The target was a bacterial HMA domain-containing protein: MKSIVLALATALTATAAWAGEQTVIVEVTGLTCPSCPYIAADAIKSLETVQILEVDYDAAAQLARYTVTYDDDVTSAAAVATASDGFGYPGRIVGDDGS

The starting nanobody, numbered sequentially along its chain, was: EVQLVESGGGLVQAGGSLRLFCAASGFISSDYLTAWLRQAPGKRREWVALIFESGDTEYADSVKDRFTISRDNAKNTVSLQMNSLKPEDTAIYFCARLTLTDPTLWGQGTQVTVSS

This is the structural model for those sequences.
């Protein structure tokens, strides 16, 4: 009974919807003031679909690592990494699977 | 659920004063700061003033020395005293509560109109 074979029914190309949510760690530097990590966090969270799950803030080193999720159909790792640059808080993506 | 409610907006003549209030309707135990922002017609929303749990404050240059942010812990309110108002201060004023991880909490906004 393998009649369908189908087919090519396959036309269902896997869309980005299947892999939409991504998680990255953004390291933000230049956090020289008490409000800085909050302002940087707000800038990152202002992007659509972006949520911050955890923050590791090191005031002595003037940096923070934000664990961020986003929908890659809507925004990108590059957008997330640079969201706080305009406030003078440079960001970069660092390893998200244990490094 | 915590909600922020602004009050105190209205119409005032240039040179006048207004005091805005931001009240939280729930209890929050995490670290946060409270900020006032404003958005004038056709412009981007901008930070105006903020206050930490410590009581330390920061102000935008455009309002420094005219606006004062303060907190009343007994009433769980943050206020913004606005003196020497100018027509360019006309905007919708929002209070917000920022934490490092949680979504920013926003009030609905209160209109301030300064007529010349």
């Amino acid at each position: 009974m393998k009649s369908i074979v189908l087919a090519l029914a396959t036309a269902l190309t896997a869309t980005a919807a299947w892999a939409g949510e991504q998680t990255v760690i953004v390291e933000v530097t230049g956090l020289t003031c008490p409000s800085c990590p909050y302002i940087a966090a707000d800038a990152i969270k202002s992007l659509e679909t972006v949520q911050i799950l955890e923050v590791d803030y090191d005031a002595a080193a003037q940096l923070a690592r934000y664990t961020v999720t986003y929908d890659d159909d809507v925004t990108s790792a590059a957008a997330v990494a640079t969201a706080s640059d305009g406030f003078g808080y440079p960001g970069r993506i660092v390893g998200d699977d244990g490094s | 659920e915590v909600q922020l409610v602004e009050s105190g907006g209205g119409l005032v003549q240039a040179g006048g004063s207004l005091r805005l209030f931001c009240a939280a309707s729930g209890f929050i135990s995490s670290d946060y700061l409270t900020a006032w922002l404003r958005q004038a017609p056709g412009k981007r929303r901008e930070w105006v003033a903020l206050i930490f749990e410590s009581g330390d404050t920061e102000y935008a240059d455009s309002v420094k020395d005219r606006f004062t942010i303060s907190r009343d812990n007994a009433k769980n309110t943050v206020s913004l005293q606005m003196n020497s108002l100018k027509p360019e201060d006309t905007a919708i004023y929002f209070c917000a509560r920022l934490t490092l991880t949680d979504p920013t909490l926003w009030g609905q906004g209160t209109q301030v109109t300064v007529s010349s």

All structures and binding outcomes here were predicted, and none was measured.

The first mutant was T101Q, in the binder's CDR3, where Thr101 rested against the target's strand residues Ile52 and Glu54. Predicted affinity stayed about the same, so the starting design remained the current lead. The glutamine kept Ile52 but traded the Glu54 contact for a hydrogen bond to the backbone of target Leu53, and the gain and loss may have cancelled.

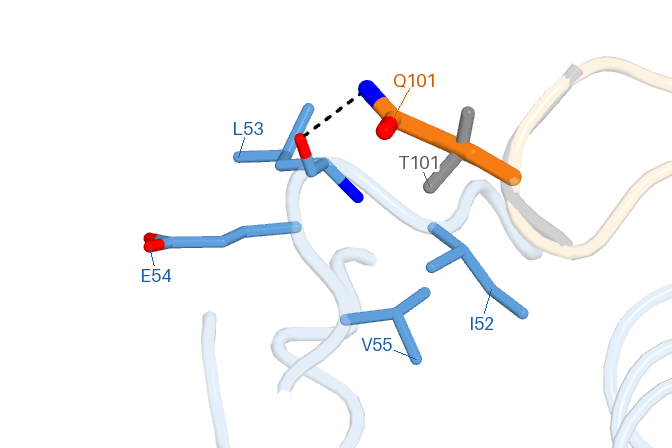
T101Q near target Ile52, Leu53, Glu54 and Val55, with the old side chain gray, the new one orange and target residues blue. Only one of the repeated predictions is pictured each time, with dashes for its possible hydrogen bonds; the text follows the consensus of the predictions, so the two can differ.

D31S removed a negative charge from CDR1, where Asp31 only grazed target Tyr38. The mutation was computed to be neutral and was not kept. Serine grazed the same ring, suggesting that the aspartate's charge contributed little.

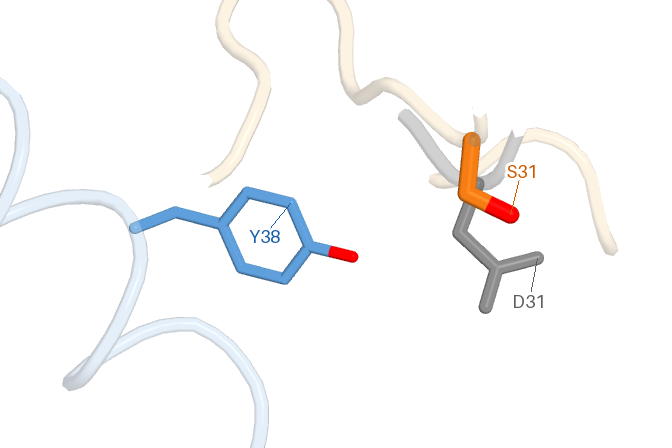
D31S beside target Tyr38.

P103F replaced a CDR3 proline that made marginal contact with target Lys45. Predicted affinity fell sharply, and the mutant could not be placed reliably on the target. Proline restricts the backbone, so it may have shaped the loop for its neighbors, or there may have been no room for a phenyl ring.

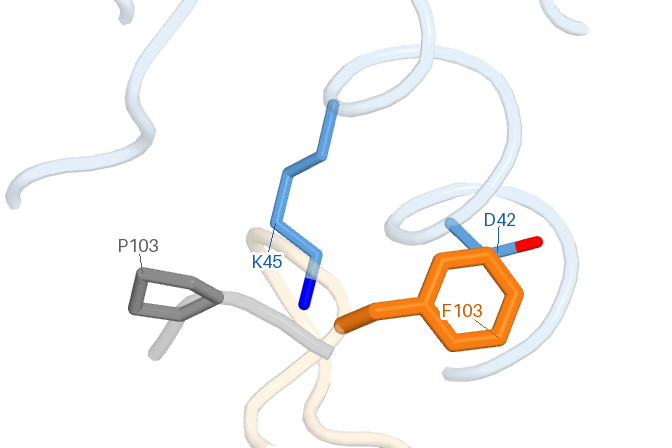
P103F laid onto the earlier design's pose, with target Asp42 and Lys45.

In L98S, the CDR3 leucine lying against Tyr38 and Asp42 on a target helix became a serine. This was expected to hurt badly. No convincing binding arrangement emerged, probably because a small polar side chain could not replace the nonpolar surface that leucine offered the tyrosine ring.

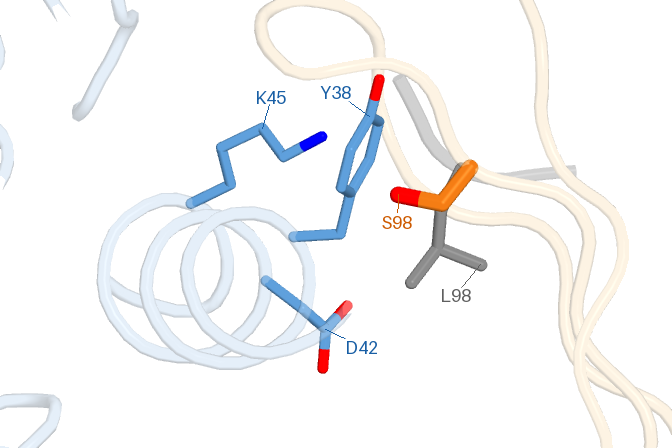
L98S with target Tyr38, Asp42 and Lys45.

L50F put an aromatic ring in CDR2, where Leu50 touched target Ser35. Predicted affinity rose, and the mutant became the current lead. Phe50 held on to Ser35 and also reached target Ile39, one helical turn along, so the gain likely came from burying more hydrophobic surface.

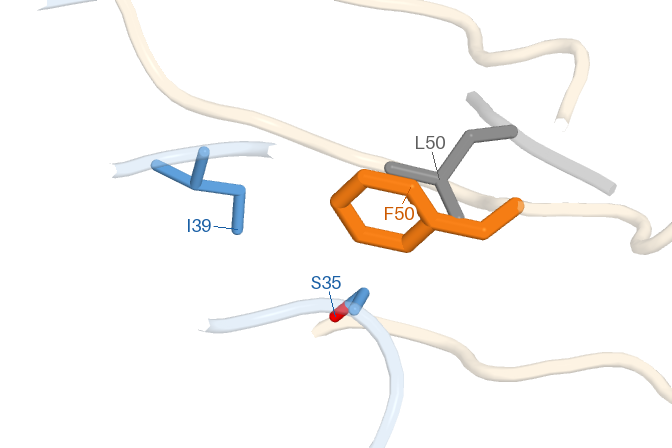
L50F with target Ser35 and Ile39.

With Phe50 in place, F52S removed the nearby CDR2 ring that covered target Pro34 and Ser35. The change was computed to be unfavorable, and Phe52 stayed. Serine made no lasting contact with the target. Aromatic faces pack well against proline rings, and losing that fit was the likely cost.

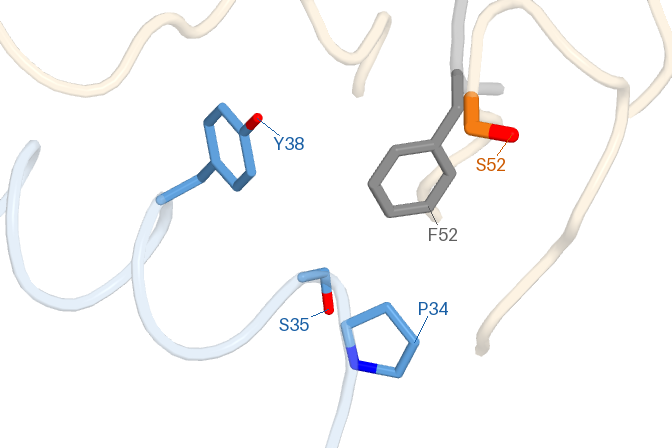
F52S with target Pro34, Ser35 and Tyr38.

T99W enlarged a CDR3 residue whose backbone formed a hydrogen bond with target Lys45. It was expected to help, and Trp99 joined Phe50 in the current lead. Tryptophan made the same backbone bond and no new steady contact, so the contacts did not explain the gain. An effect on loop conformation was one possibility.

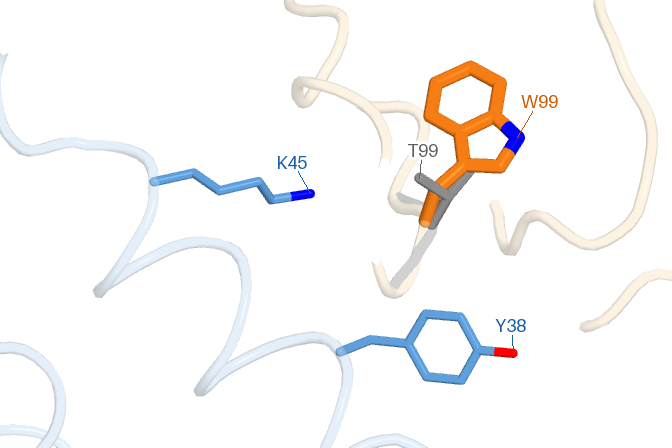
T99W with target Tyr38 and Lys45.

L33G stripped away the CDR1 side chain that sat against target Ser35 and Tyr38. Predicted affinity decreased steeply, and the bound position became uncertain. Glycine probably left a gap against the helix, and it may also have loosened the binder's backbone.

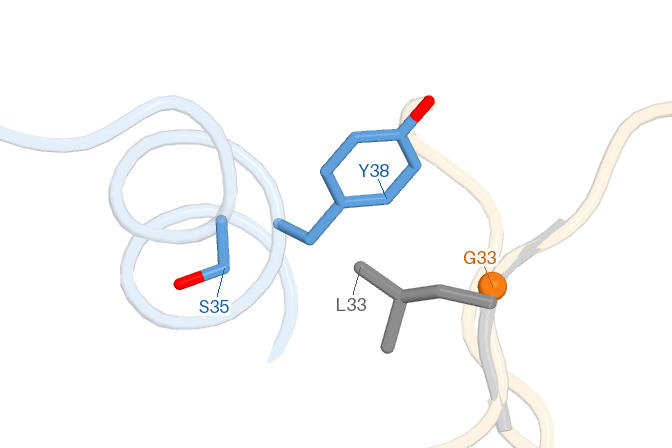
L33G with target Ser35 and Tyr38.

I28A trimmed a CDR1 isoleucine that had no persistent contact with the target. The mutation was computed to be favorable and was carried forward with L50F and T99W. Alanine did not engage the target either, so any benefit was presumably indirect, perhaps through how CDR1 settled.

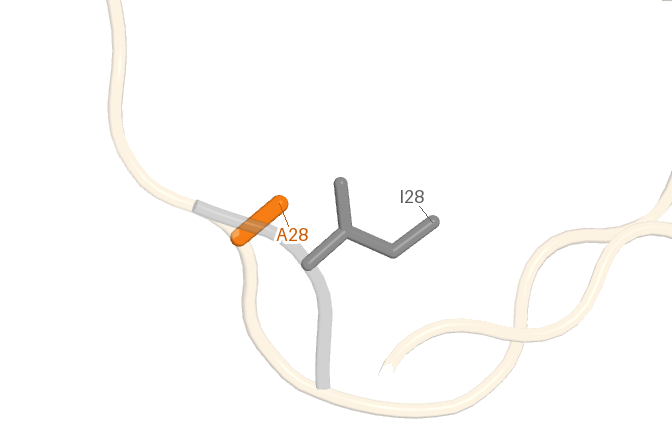
I28A, with no target residue close enough to draw.

T101E placed a negative charge where the binder's threonine met target Ile52 and Glu54. Predicted affinity fell, leaving the current lead unchanged. Glutamate only brushed target Lys45 and the strand from Ile52 to Val55. Since the similarly sized but neutral glutamine had been tolerated in the starting design, repulsion from target Glu54 was a plausible cause.

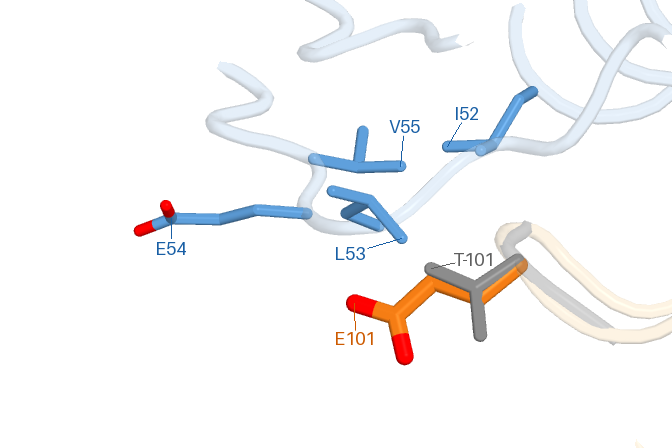
T101E with target Ile52, Leu53, Glu54 and Val55.

E53K reversed the charge of a CDR2 glutamate that made no steady target contact. The result was a large decrease in predicted affinity. Lysine found no partner on the target, while binder Leu33 lost target Ser35 and binder Glu58 lost target Pro34. The reversal may have shifted the neighboring loops or the way they docked.

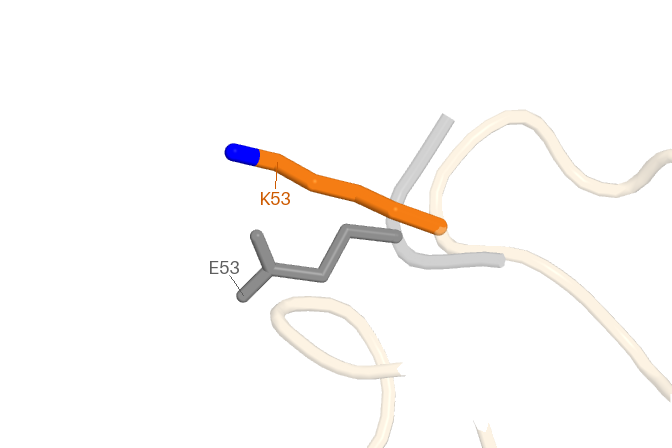
E53K, with no target residue near enough to show.

D31F swapped the CDR1 aspartate at the edge of target Tyr38 for phenylalanine. This was computed to be strongly unfavorable. The ring did not stack on the tyrosine, and even the faint contact disappeared. Given that serine had been tolerated earlier, bulk or hydrophobicity seemed a likelier problem than the missing charge.

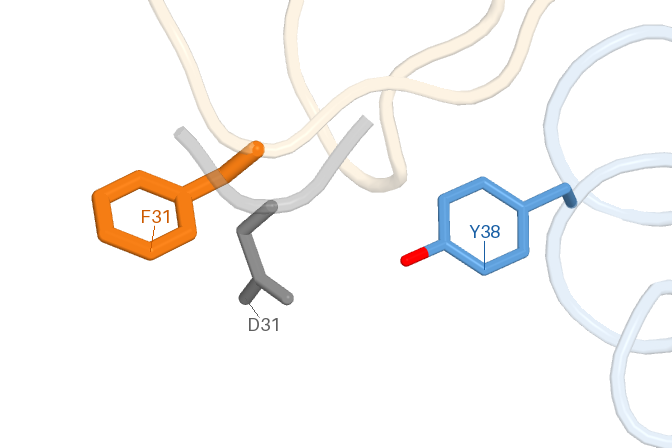
D31F beside target Tyr38.

L100Y changed the CDR3 leucine nestled among target Pro37, Tyr38 and Val55. Predicted affinity dropped a long way. Tyrosine touched the same residues, but the binder's adjacent Thr101 came away from target Glu54. The space between helix and strand may have been too tight for a longer, hydroxyl-tipped ring to fit without moving the loop.

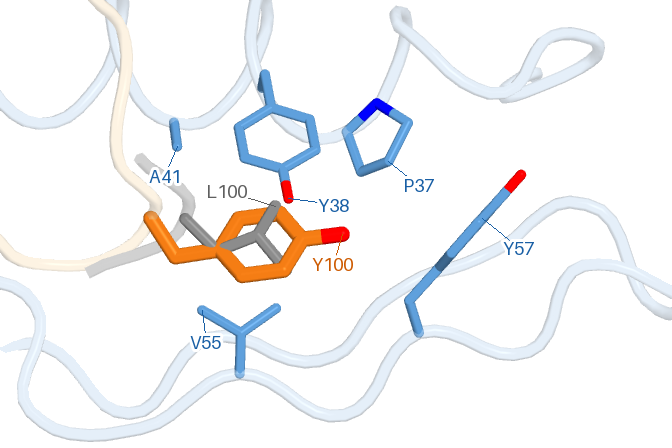
L100Y with target Pro37, Tyr38, Ala41, Val55 and Tyr57.

F52V put a small branched side chain where the binder's phenylalanine lay over target Pro34 and Ser35. It was expected to hurt considerably. Valine retained Pro34 but no longer reached Ser35. Together with the serine mutant, this suggested that the position needed the breadth of a ring, and that hydrophobicity alone was insufficient.

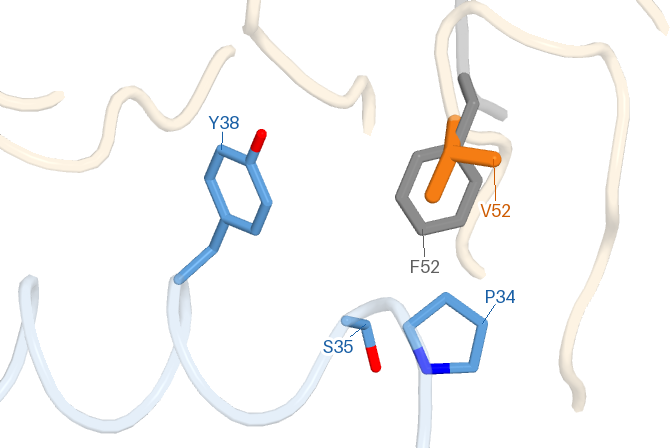
F52V with target Pro34, Ser35 and Tyr38.

S29F added an aromatic ring at a CDR1 serine with no stable target contact. Predicted affinity decreased greatly. Phenylalanine gained no steady contact of its own, and binder Leu33 lost its hold on target Ser35, so the extra bulk may have rearranged CDR1.

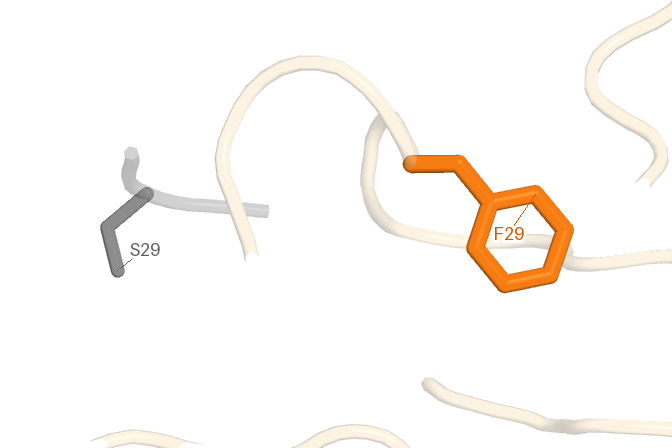
S29F, with the old binder laid onto the new pose and no target residue close enough to draw.

L33H brought a polar ring to the binder position that contacted target Ser35 and Tyr38. The mutation was computed to be highly unfavorable. Histidine lay against Tyr38 and hydrogen-bonded to it, but gave up Ser35. Elsewhere, binder Phe50 gained target Tyr38 and binder Trp106 gained target Asp42, while binder Leu98 lost Tyr38. The new interactions apparently did not make up for disturbing the leucine packing around that tyrosine.

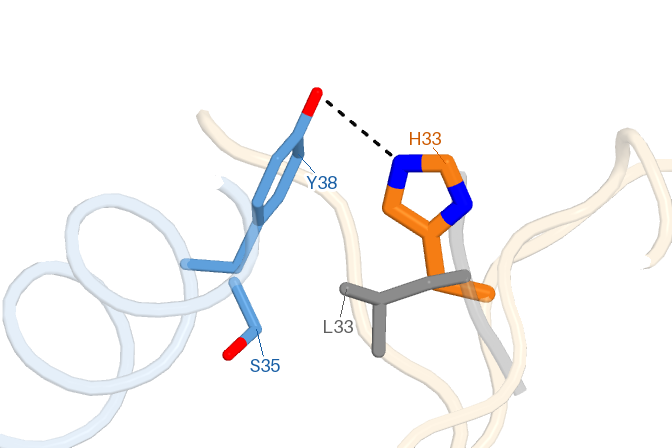
L33H with target Ser35 and Tyr38.

E58W replaced a CDR2 glutamate that touched target Pro34 and Ser35 and hydrogen-bonded to both the backbone and side chain of that serine. Predicted affinity fell steeply. Tryptophan merely skimmed target Cys33 and Ser35, and binder Leu33 lost Ser35 too. A carboxylate suits the exposed backbone NH groups at the start of a helix, and tryptophan probably failed because it could not accept such bonds.

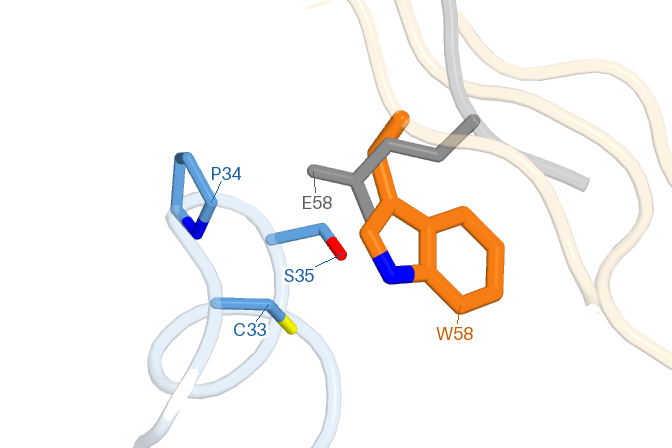
E58W with target Cys33, Pro34 and Ser35.

L33F offered target Ser35 and Tyr38 a larger hydrophobic partner than the binder's leucine. The swap was expected to hurt a great deal. Phenylalanine kept both contacts, so they gave no direct explanation. With glycine and histidine also faring poorly, the site seemed to favor leucine's particular size and shape.

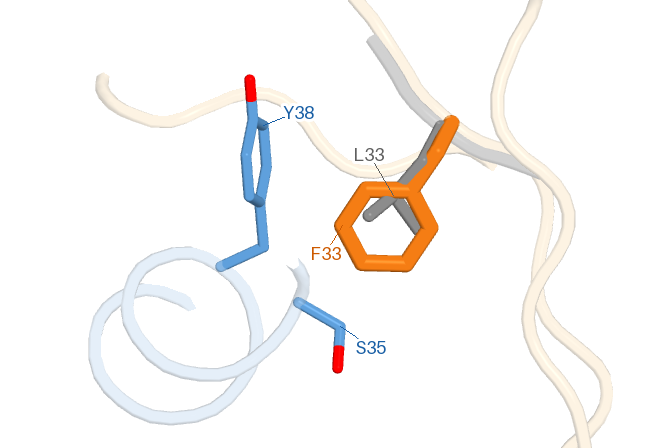
L33F with target Ser35 and Tyr38.

W99M substituted a flexible side chain for the CDR3 tryptophan whose backbone bonded to target Lys45. Predicted affinity decreased, and Trp99 was retained. Methionine preserved the bond, but binder Leu100 lost target Val55. Threonine, tryptophan and methionine all made that bond, so tryptophan's advantage may have lain in positioning the loop.

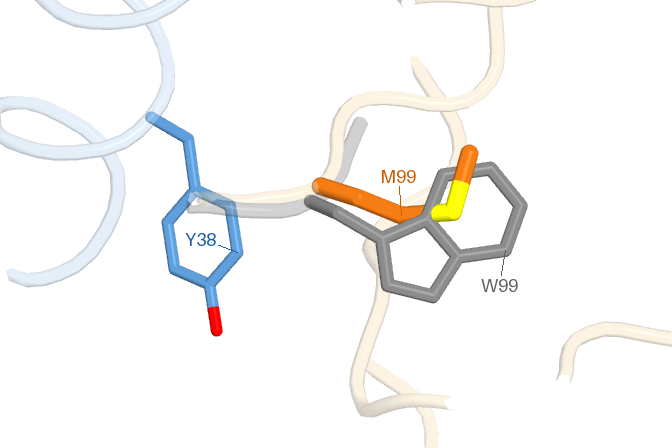
W99M beside target Tyr38.

The best design overall combined I28A, L50F and T99W, with a confidently modelled interface and much higher predicted affinity than the start: EVQLVESGGGLVQAGGSLRLFCAASGFASSDYLTAWLRQAPGKRREWVAFIFESGDTEYADSVKDRFTISRDNAKNTVSLQMNSLKPEDTAIYFCARLWLTDPTLWGQGTQVTVSS

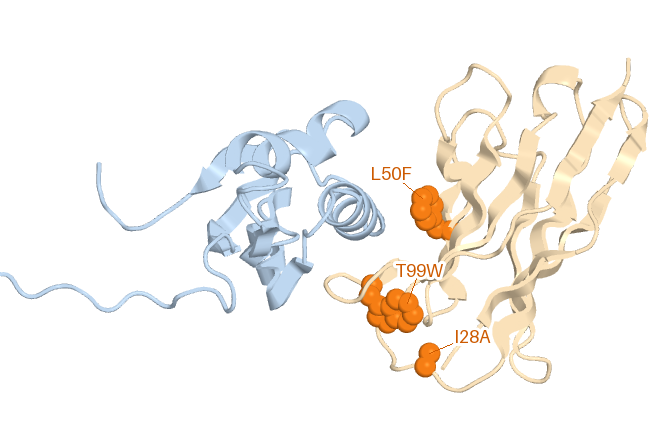
The final complex, with the target pale blue, the binder pale orange and side chains that differ from the start as orange spheres.

Taken together, the predictions favored a binder that fitted closely around the target helix running from Ser35 to Lys45. Near its start, they favored aromatic rings at binder positions 50 and 52, with Phe50 joining framework Trp47 on target Ile39 and Phe52 covering target Pro34 and Ser35, plus a carboxylate at 58 to hydrogen-bond to that serine. Around target Tyr38, leucines at binder positions 33, 98 and 100 outperformed every replacement tried. Farther along, the backbones of binder Trp99 and Asp102 bonded to target Lys45, binder Thr104 bonded to target Asp42, and a neutral polar residue at 101 suited the target strand.

The predictions also preferred alanine at binder position 28, tryptophan at 99 and proline at 103, possibly for loop shape. They argued against shrinking Phe52, exchanging the leucines for the small or aromatic residues tried, putting bulky rings at 29, 31 or 58, reversing the charge at 53, and placing an acid next to target Glu54.